The binder covered a patch of strands and adjoining loops on large ribosomal subunit protein eL33 from Methanopyrus kandleri, a surface where exposed valine lay between an arginine and a cluster of glutamates. All complexes described here were modelled, and the binding outcomes were predictions drawn from them, not measurements.

Target sequence: MSEVKRGVIVNYRMGRHTQDPRQCIIEFEGVESRSEAAQLIGKEVIWKHPETGKVIRGKVVDTHGNNGAVRVRFERGLPGQALGTEVTLK

Starting antibody Fv, numbered sequentially along each chain: VH: QVQLVQSGAEVKKPGASVKVSCKGSGYTFTRYFMHWVRQAPGQRLEWIGEILPHLNLEKYNQKFKGRVTLTVDISASTAYMELSSLRSEDTAVYYCARTDPIKFSGSYEFIWGQGTLVTVSS VL: DVVMTQSPLSLPVTPGEPASISCRSSQSLLDEVGIANLNWYLQKPGQSPQLLIYGVSNRASGVPDRFSGSGSGTDFTLKISRVEAEDVGVYYCMQSLFSPITFGQGTKVEIK

Here is the predicted structure of the unmutated complex.
């Protein structure tokens, strides 16, 4: 499994029944299957605000679906404009 | 095998537009950023922008903002770069390039298309 | 934009002799995970660029060990211990940490 660096936040749950509002769905470049995504569980994820440079840290907690996405739990909720922004896998 | 095949050379007049295509094969087209880079004769490589296909997430070098549009056709696994209001300074070889992660490094290399010469002349 | 400055811009060499190319960035290229995002490419005549060195000092697959990279932060060096005829072309440093991605001016290496 190649180690990957860039991911994109593709969803985060702000729904009425959200159990953990700090969780986001992230797709990492080159990670295409559930088995590949599972290898990322436990790795640290860095979100950097595109304008201010503020850093929020998270951790891959599970796979999401069968196409390589992961679920990441951040130390705090990301701003509402974080969809489509980049993260770095540490 | 991963392969990027670009459209053929183009000759354009100043003020026109050009649209260069880049067809990807051998990989899952939507899971990798596609980059565009150009090289004018005798000059450095110059990054134009990038797009992530299934999300249409685009970044542009501000030097080209307003004149360049990156698009994709997912069903055809093809990326496009359109550059408008052409000037003679836009004469260059235009490359598409996909990132390819390098194992155990946190780095990547580019997998390049063959290049497309765009000539802008009166 | 991060400015990448190479020196020299032209480097005529005698086969068998060493060569050294420097690259300076206007900002530190160390990312949040501790990886320095400085790469070296070689563009041989008539070809697209090919990766030589990634992450400052790591040789890409198939690159001979006569090529080595070093540096830190903002100052980087590519060395060729003994130049061969196949090494002619234009060498570029590239940073990929900051948008836009930027390249050095290129160093044309040619046989005297």
């Amino acid at each position: 499994m190649s180690e990957v660096k860039r991911g994109v936040i593709v969803n985060y749950r702000m729904g009425r029944h959200t159990q953990d509002p700090r969780q986001c769905i992230i797709e990492f470049e080159g990670v295409e299957s559930r088995s590949e995504a599972a290898q990322l569980i436990g790795k640290e994820v860095i979100w950097k605000h595109p304008e201010t440079g503020k850093v929020i840290r998270g951790k891959v907690v599970d796979t999401h679906g069968n196409n390589g996405a992961v679920r990441v739990r951040f130390e705090r909720g990301l701003p509402g404009q974080a969809l489509g922004t980049e993260v770095t896998l540490k | 095998q991963v392969q990027l095949v670009q459209s053929g050379a183009e000759v354009k007049k100043p003020g026109a537009s050009v649209k260069v295509s880049c067809k990807g094969s051998g990989y899952t087209f939507t899971r990798y950023f596609m980059h565009w880079v150009r090289q004018a004769p005798g000059q450095r490589l110059e990054w134009i922008g990038e797009i992530l296909p299934h999300l249409n997430l685009e970044k542009y070098n501000q030097k080209f903002k307003g004149r360049v549009t990156l698009t994709v056709d997912i069903s055809a696994s093809t990326a496009y770069m359109e550059l408008s209001s052409l000037r003679s300074e836009d004469t260059a070889v235009y490359y598409c390039a996909r990132t390819d992660p390098i194992k155990f490094s946190g780095s990547y290399e580019f997998i390049w298309g063959q290049g497309t010469l765009v000539t802008v002349s009166s | 934009d991060v400015v990448m400055t190479q020196s020299p811009l032209s480097l005529p060499v005698t086969p068998g002799e060493p060569a050294s190319i420097s690259c300076r960035s206007s900002q530190s290229l160390l990312d949040e995970v501790g990886i320095a995002n400085l790469n070296w490419y070689l563009q041989k005549p008539g070809q697209s660029p090919q990766l030589l060195i990634y992450g400052v000092s790591n040789r890409a697959s198939g690159v001979p060990d006569r090529f080595s990279g070093s540096g830190s932060g903002t100052d980087f060096t590519l060395k060729i211990s003994r130049v061969e005829a196949e090494d002619v072309g234009v060498y570029y440093c590239m940073q990929s940490l900051f948008s836009p991605i930027t390249f050095g001016q290129g160093t044309k290496v040619e046989i005297k």

At the outset, the heavy-chain loops (H1 to H3) supplied most of the interface. Heavy-chain R31 formed a salt bridge with target E27, while heavy-chain T28 and Y32 hydrogen-bonded to target E32. Heavy-chain F33, L52, L55 and L57 gathered around target V8. The first light-chain loop (L1) reached target I46, K48 and K90. Each candidate was made from, and compared with, the best design so far, called the parent.

## Candidate 1: H1, H3 and L1

The verdict on heavy-chain Y32R and P101R with light-chain D31G and E32Q was reduced predicted binding. Heavy-chain Y32 had rested on target E29 and G30, and light-chain E32 had paired with target K48. The mutant could not be placed reliably, leaving the cause open, but extra positive charge was evidently no simple route to recognizing the glutamates. The parent was kept.

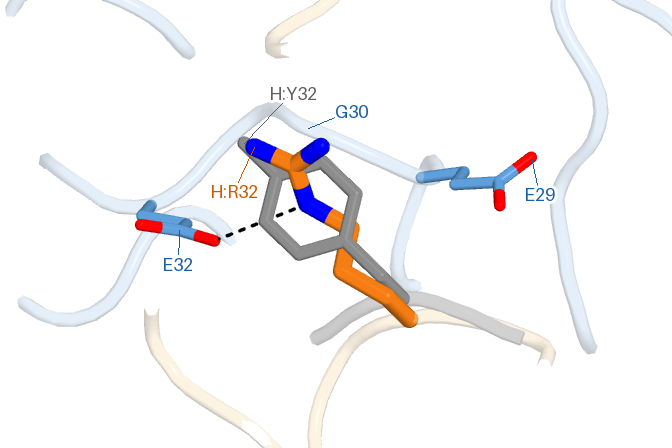
Heavy-chain Y32R is shown with the old side chain gray, the new one orange, and target E29, G30 and E32 blue. Dashes in these pictures mark polar contacts in a single prediction; some don't hold up in repeat predictions, and the text doesn't count them.

## Candidate 2: H1 and L1

Heavy-chain R31K with light-chain V33Y seemed to hurt modelled binding. The arginine had bonded to the backbone of target V31 and N67 as well as to target E27, and the valine had leaned on target K90. Without a trustworthy new pose, neither mutation could be blamed individually, and the pair was dropped.

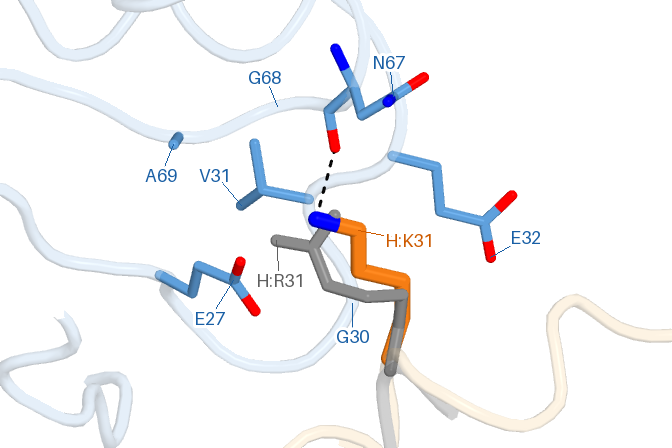
Heavy-chain R31K appears with target E27, G30, V31, E32 and N67.

## Candidate 3: H3 and L1

The binder with heavy-chain F104G and light-chain V33F was predicted to fall far short of the parent, which stayed. One mutation removed a ring that only grazed target E3, and the other added one at the position facing target K90. The new arrangement was uncertain, and these modest contacts did not explain so large a loss.

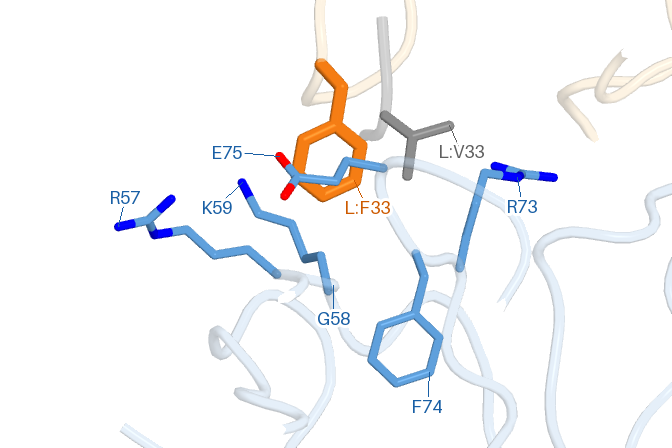
Light-chain V33F is shown near target R57, K59, R73 and E75, with the old binder laid onto the new pose.

## Candidate 4: H3 and L1

For heavy-chain P101L with light-chain E32S, the computed verdict was sharply reduced binding. Serine could not reproduce the glutamate's salt bridge to target K48, and the proline, although it scarcely met target E29, may have helped shape its loop. No dependable pose emerged to test either idea, and both mutations were discarded.

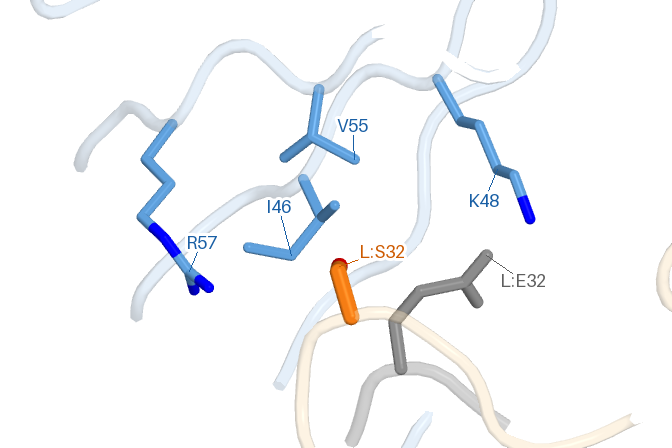
Light-chain E32S appears with target I46, K48, V55 and R57.

## Candidate 5: H2 and H3

Heavy-chain L57K and I102V seemed not to matter for predicted binding. The lysine gave up leucine's contact with target V8, lay against target E86 and hydrogen-bonded to the backbone of target G84. The new valine settled against target E3 and bonded through its backbone to target K5. Contacts were exchanged without net benefit, so the parent remained.

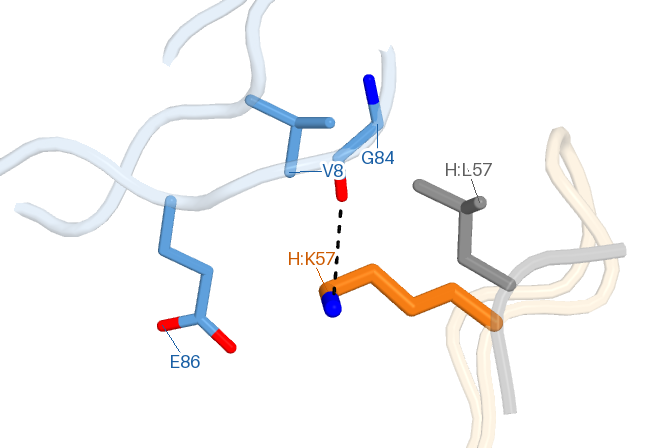
Heavy-chain L57K is drawn with target V8, G84 and E86.

## Candidate 6: H1 and H2

The binder with heavy-chain R31K and L57A was expected to match the parent. Lysine preserved the salt bridge to target E27, and alanine still reached target V8, although heavy-chain H54 lost its bond to target E27. Both mutated positions appeared to tolerate smaller side chains, but neither change was retained.

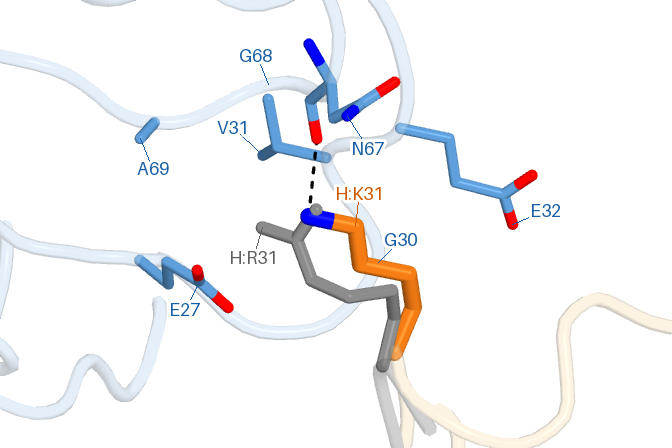
Heavy-chain R31K is seen beside target E27, G30, E32 and N67.

## Candidate 7: H2

The verdict on heavy-chain L52Y and L57S was improved predicted binding. Tyrosine maintained the contact with target V8 and added a hydrogen bond to target E27, whereas serine left target V8 and only brushed target G84. A ring tipped with a hydroxyl suits a boundary between nonpolar and acidic surface, a plausible source of the gain, although the mutations were not tested separately. This candidate became the parent.

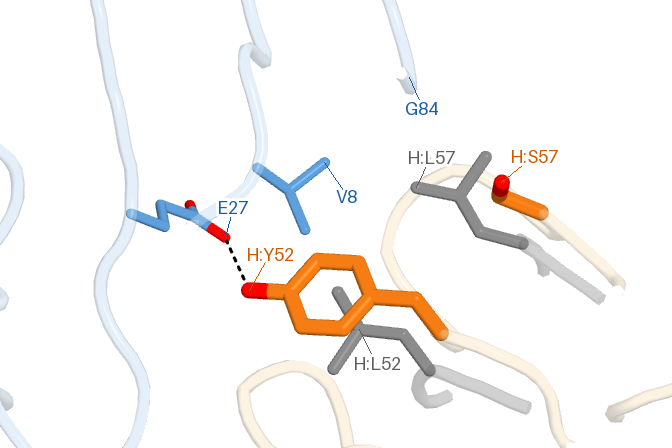
Heavy-chain L52Y and L57S appear with target V8, E27 and G84.

## Candidate 8: H1, H2 and H3

Heavy-chain F33E, E50Y, Y52S and F104S seemed to hurt modelled binding severely. In the parent, heavy-chain F33 had spanned target R6, V8 and E29, heavy-chain E50 had paired with target R6, and heavy-chain Y52 had linked target V8 and E27. Replacing them together probably dismantled the centre of the interface, though no reliable pose was available to confirm it. The set was rejected.

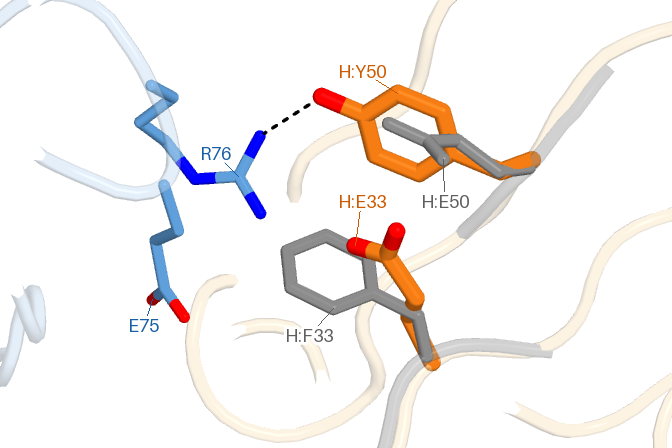
Heavy-chain F33E and E50Y are shown near target E75 and R76, with the old binder overlaid on the new pose.

## Candidate 9: H1, H2, H3 and L1

The binder with heavy-chain R31K, L55I and E109L plus light-chain I35Y was predicted to outbind the parent. The lysine held the salt bridge to target E27, lay along target E32 and N67, and bonded backbone to backbone with target G30. The new isoleucine kept leucine's contact with target V10. Neither heavy-chain L109 nor light-chain Y35 touched the target steadily, and light-chain V33 took over the contact with target V4 from the former light-chain I35. All four mutations were carried forward, with the credit unresolved.

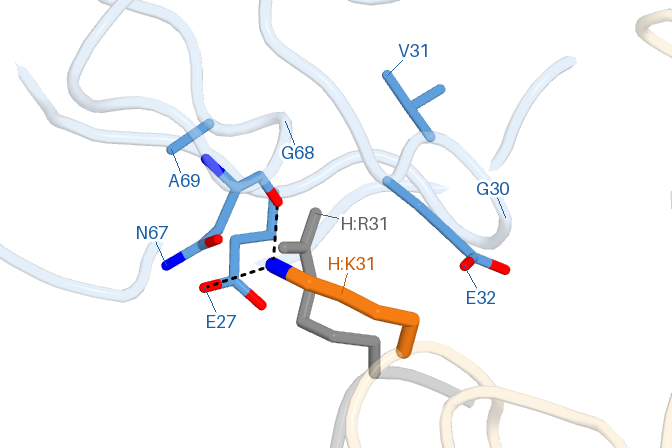
Heavy-chain R31K is drawn among target E27, G30, E32 and N67.

## Candidate 10: H3 and L1

For heavy-chain S107I with light-chain V33Y, the computed verdict was slightly improved binding. Isoleucine pressed against target R6, which serine had hardly reached; despite its charge, arginine offers a hydrocarbon stem for such packing. The tyrosine stayed against target V4 and K90 and hydrogen-bonded to target T88. Either addition could have helped, and both passed into the new parent.

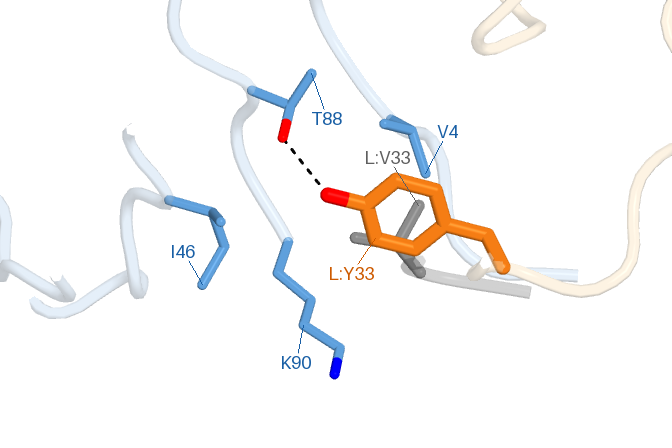
Light-chain V33Y appears with target V4, I46, T88 and K90.

## Candidate 11: H2 and L1

Heavy-chain H54S with light-chain N37H seemed to help predicted binding a little. Serine kept the hydrogen bond to target E27 without histidine's packing, suggesting that a small donor sufficed. Light-chain position 37 had no lasting contact before or after, while heavy-chain S105 gained a backbone-to-backbone bond with target V4. Both mutations were kept.

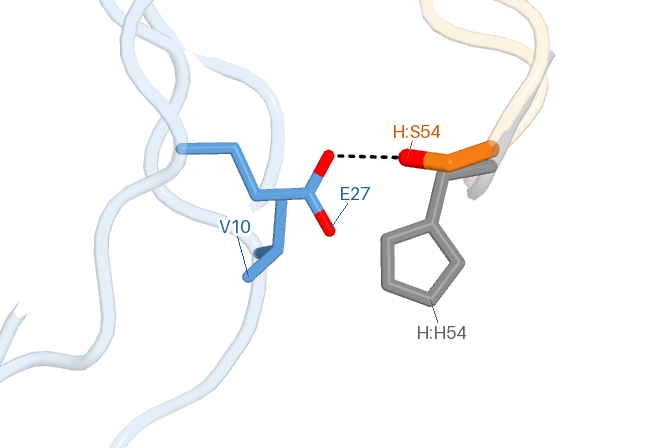
Heavy-chain H54S is shown beside target V10 and E27.

## Candidate 12: H3

The binder with heavy-chain P101V and F110G roughly matched the parent in predicted binding. Valine lost proline's contact with target E29, and heavy-chain position 110 remained without a steady partner. Heavy-chain F104 gained contacts with target K5, G30 and V31 as heavy-chain S105 let go of target V4. These shifts may have cancelled, and the parent stood.

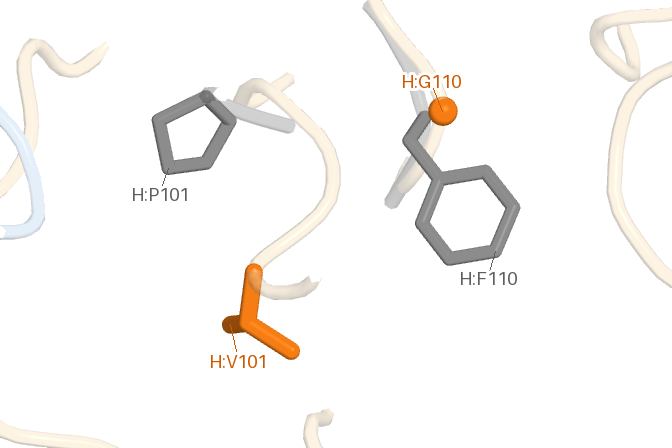
Heavy-chain P101V and F110G are shown with the old binder laid onto the new pose and no target residue near enough to draw.

## Candidate 13: H2 and H3

The verdict on heavy-chain I55V and S105F was essentially unchanged modelled binding. The shorter valine retained target V10 but lost target V8. Phenylalanine spread over target E3, V4 and K5, and the backbone bond to target V4 passed to heavy-chain G106. Covering more of the target's N-terminal segment brought no net advantage in this pairing, which was not adopted.

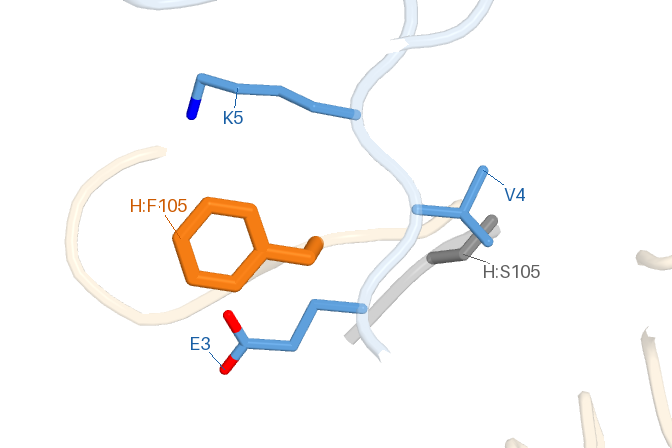
Heavy-chain S105F appears with target E3, V4 and K5, with the old binder superposed on the new pose.

## Candidate 14: H2 and L1

Heavy-chain K59E with light-chain Y35W seemed to hurt predicted binding greatly. The lysine had formed a salt bridge with target E86, and glutamate put a like charge there instead. The tryptophan rested on target M1, whereas tyrosine had only skimmed target S2 and V4. Turning attraction into repulsion was the likelier cause, although it was not isolated. The parent was retained.

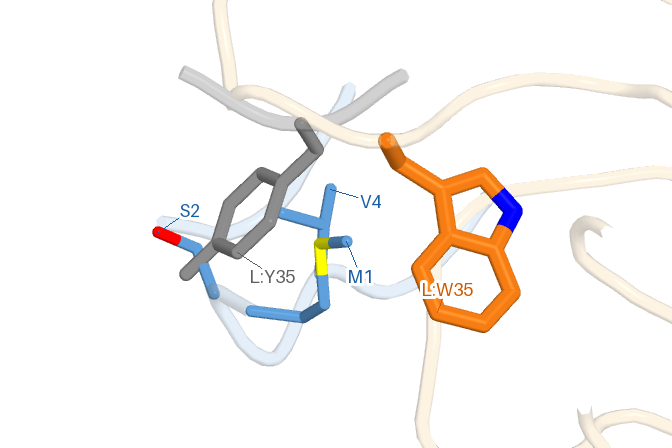
Light-chain Y35W is drawn with target M1, S2 and V4.

## Candidate 15: H1

The binder with heavy-chain T30F and F33E was predicted to underperform the parent by a wide margin. The threonine had been marginal to target E27, but heavy-chain F33 had covered target R6, V8 and E29. Glutamate would plausibly fit poorly between a valine and another acid, even with an arginine nearby. The pose was unresolved, however, and the added phenylalanine may have contributed. Neither mutation was kept.

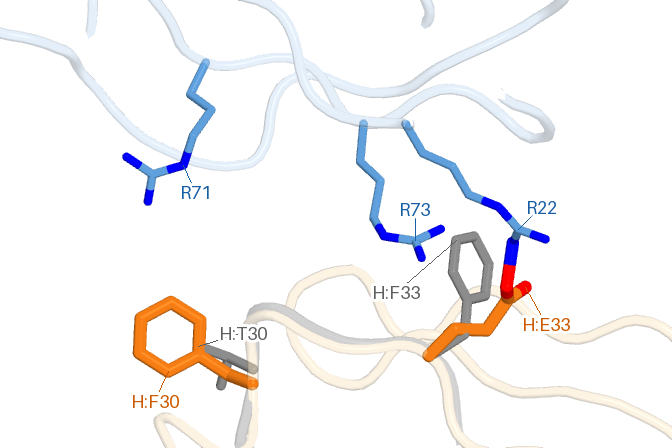
Heavy-chain F33E and T30F are shown near target R22, R71 and R73, with the old binder laid onto the new pose.

## Candidate 16: H2

For heavy-chain N56G and E58T, the computed verdict was slightly improved binding. Neither position engaged the target steadily before or after, and hydrogen bonds to the backbone of target G84 and V4 disappeared elsewhere. The contacts did not explain the gain. This candidate became the parent.

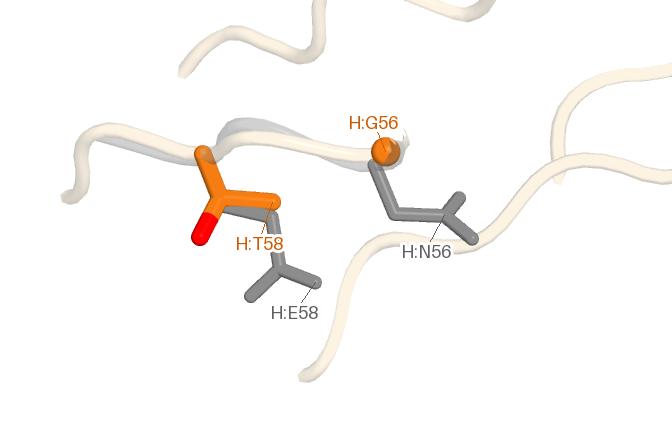
Heavy-chain N56G and E58T appear with no target residue close enough to draw.

## Candidate 17: H2 and H3

Heavy-chain S57T and S105W seemed to make little difference to predicted binding. Threonine hydrogen-bonded to the backbone of target G84, where serine had simply rested, and tryptophan reached target M1. Light-chain E32 gained a salt bridge with target K48 while heavy-chain K59 lost its own with target E86, perhaps an even trade. The parent stayed.

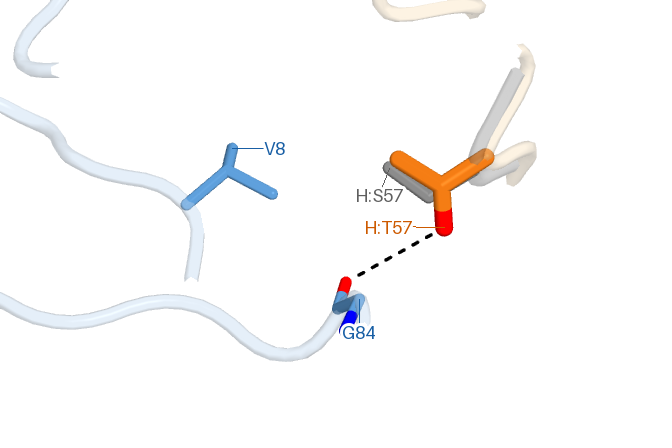
Heavy-chain S57T is seen beside target V8 and G84.

## Candidate 18: H1, H2 and H3

The binder with heavy-chain T28Y, Y32K, S54N and P101K was expected to bind far less well than the parent. Heavy-chain positions 28 and 32 both lost their hydrogen bonds to target E32, and heavy-chain K31 lost its backbone bond to target G30. The asparagine still bonded to target E27. A new salt bridge from heavy-chain K101 to target E32 apparently could not compensate for the loosened fit of H1, and the set was discarded.

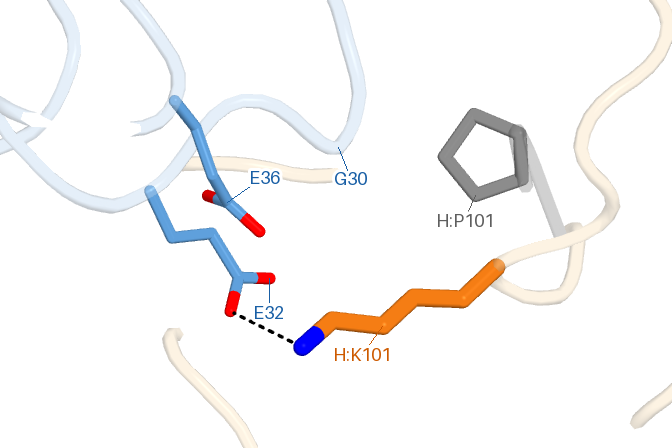
Heavy-chain P101K appears with target G30, E32 and E36, with the old binder overlaid on the new pose.

## Candidate 19: L1

The verdict on light-chain Y33F and Y35N was about the same predicted binding. Phenylalanine kept the contact with target K90 and extended to target M1 and V4, while asparagine largely withdrew from target M1. One ring may have covered for the loss of the other. The parent was unchanged.

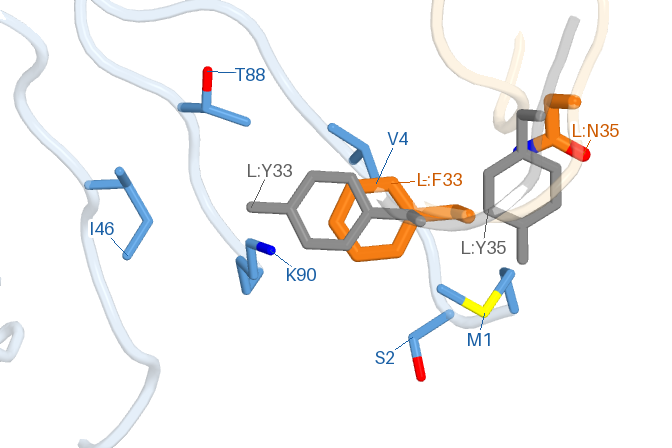
Light-chain Y33F and Y35N are drawn with target M1, V4, T88 and K90.

## The resulting design

Candidate 16 was the best overall, with predicted binding far better than that of the starting Fv. It carried heavy-chain R31K, L52Y, H54S, L55I, N56G, L57S, E58T, S107I and E109L, together with light-chain V33Y, I35Y and N37H.

Final sequences: VH: QVQLVQSGAEVKKPGASVKVSCKGSGYTFTKYFMHWVRQAPGQRLEWIGEIYPSIGSTKYNQKFKGRVTLTVDISASTAYMELSSLRSEDTAVYYCARTDPIKFSGIYLFIWGQGTLVTVSS VL: DVVMTQSPLSLPVTPGEPASISCRSSQSLLDEYGYAHLNWYLQKPGQSPQLLIYGVSNRASGVPDRFSGSGSGTDFTLKISRVEAEDVGVYYCMQSLFSPITFGQGTKVEIK

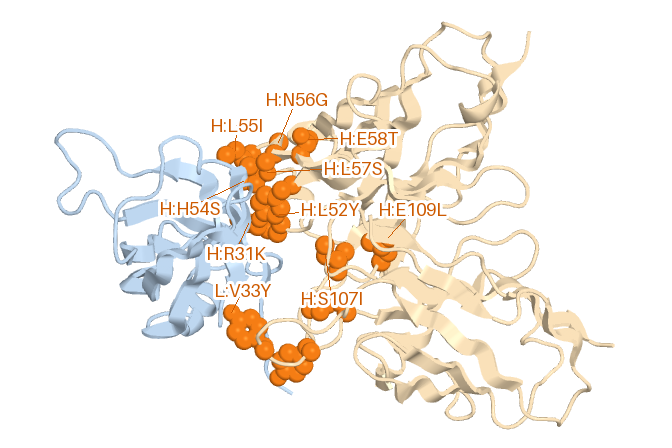
The whole final complex shows the target in pale blue, the binder in pale orange, and side chains that differ from the start as orange spheres.

Because mutations always came in groups, preferences at single positions remained inferences. On the acidic part of the site, the predictions favored well-placed hydrogen-bond donors: heavy-chain T28 and Y32 for target E32, heavy-chain T99 for target E29, and heavy-chain Y52 and S54, supported by a basic residue at heavy-chain 31, for target E27. Over target R6, V8 and V10, they favored aromatic rings at heavy-chain 33 and 52 and aliphatic side chains at heavy-chain 55 and 107. Salt bridges from heavy-chain E50 to target R6 and from heavy-chain K59 to target E86 completed this core.

Heavy-chain 57 and 105 accepted varied side chains, and either tyrosine or phenylalanine served at light-chain 33 in the later designs. Context mattered: heavy-chain R31K and light-chain V33Y lowered predicted binding together in the starting Fv, yet both belonged to the final one. The predictions argued against an acid at heavy-chain 33 or 59, and against trading heavy-chain Y32 and P101 together for basic residues. They favored a binder that covered the target's valines with nonpolar surface and met each neighbouring glutamate with a specific partner.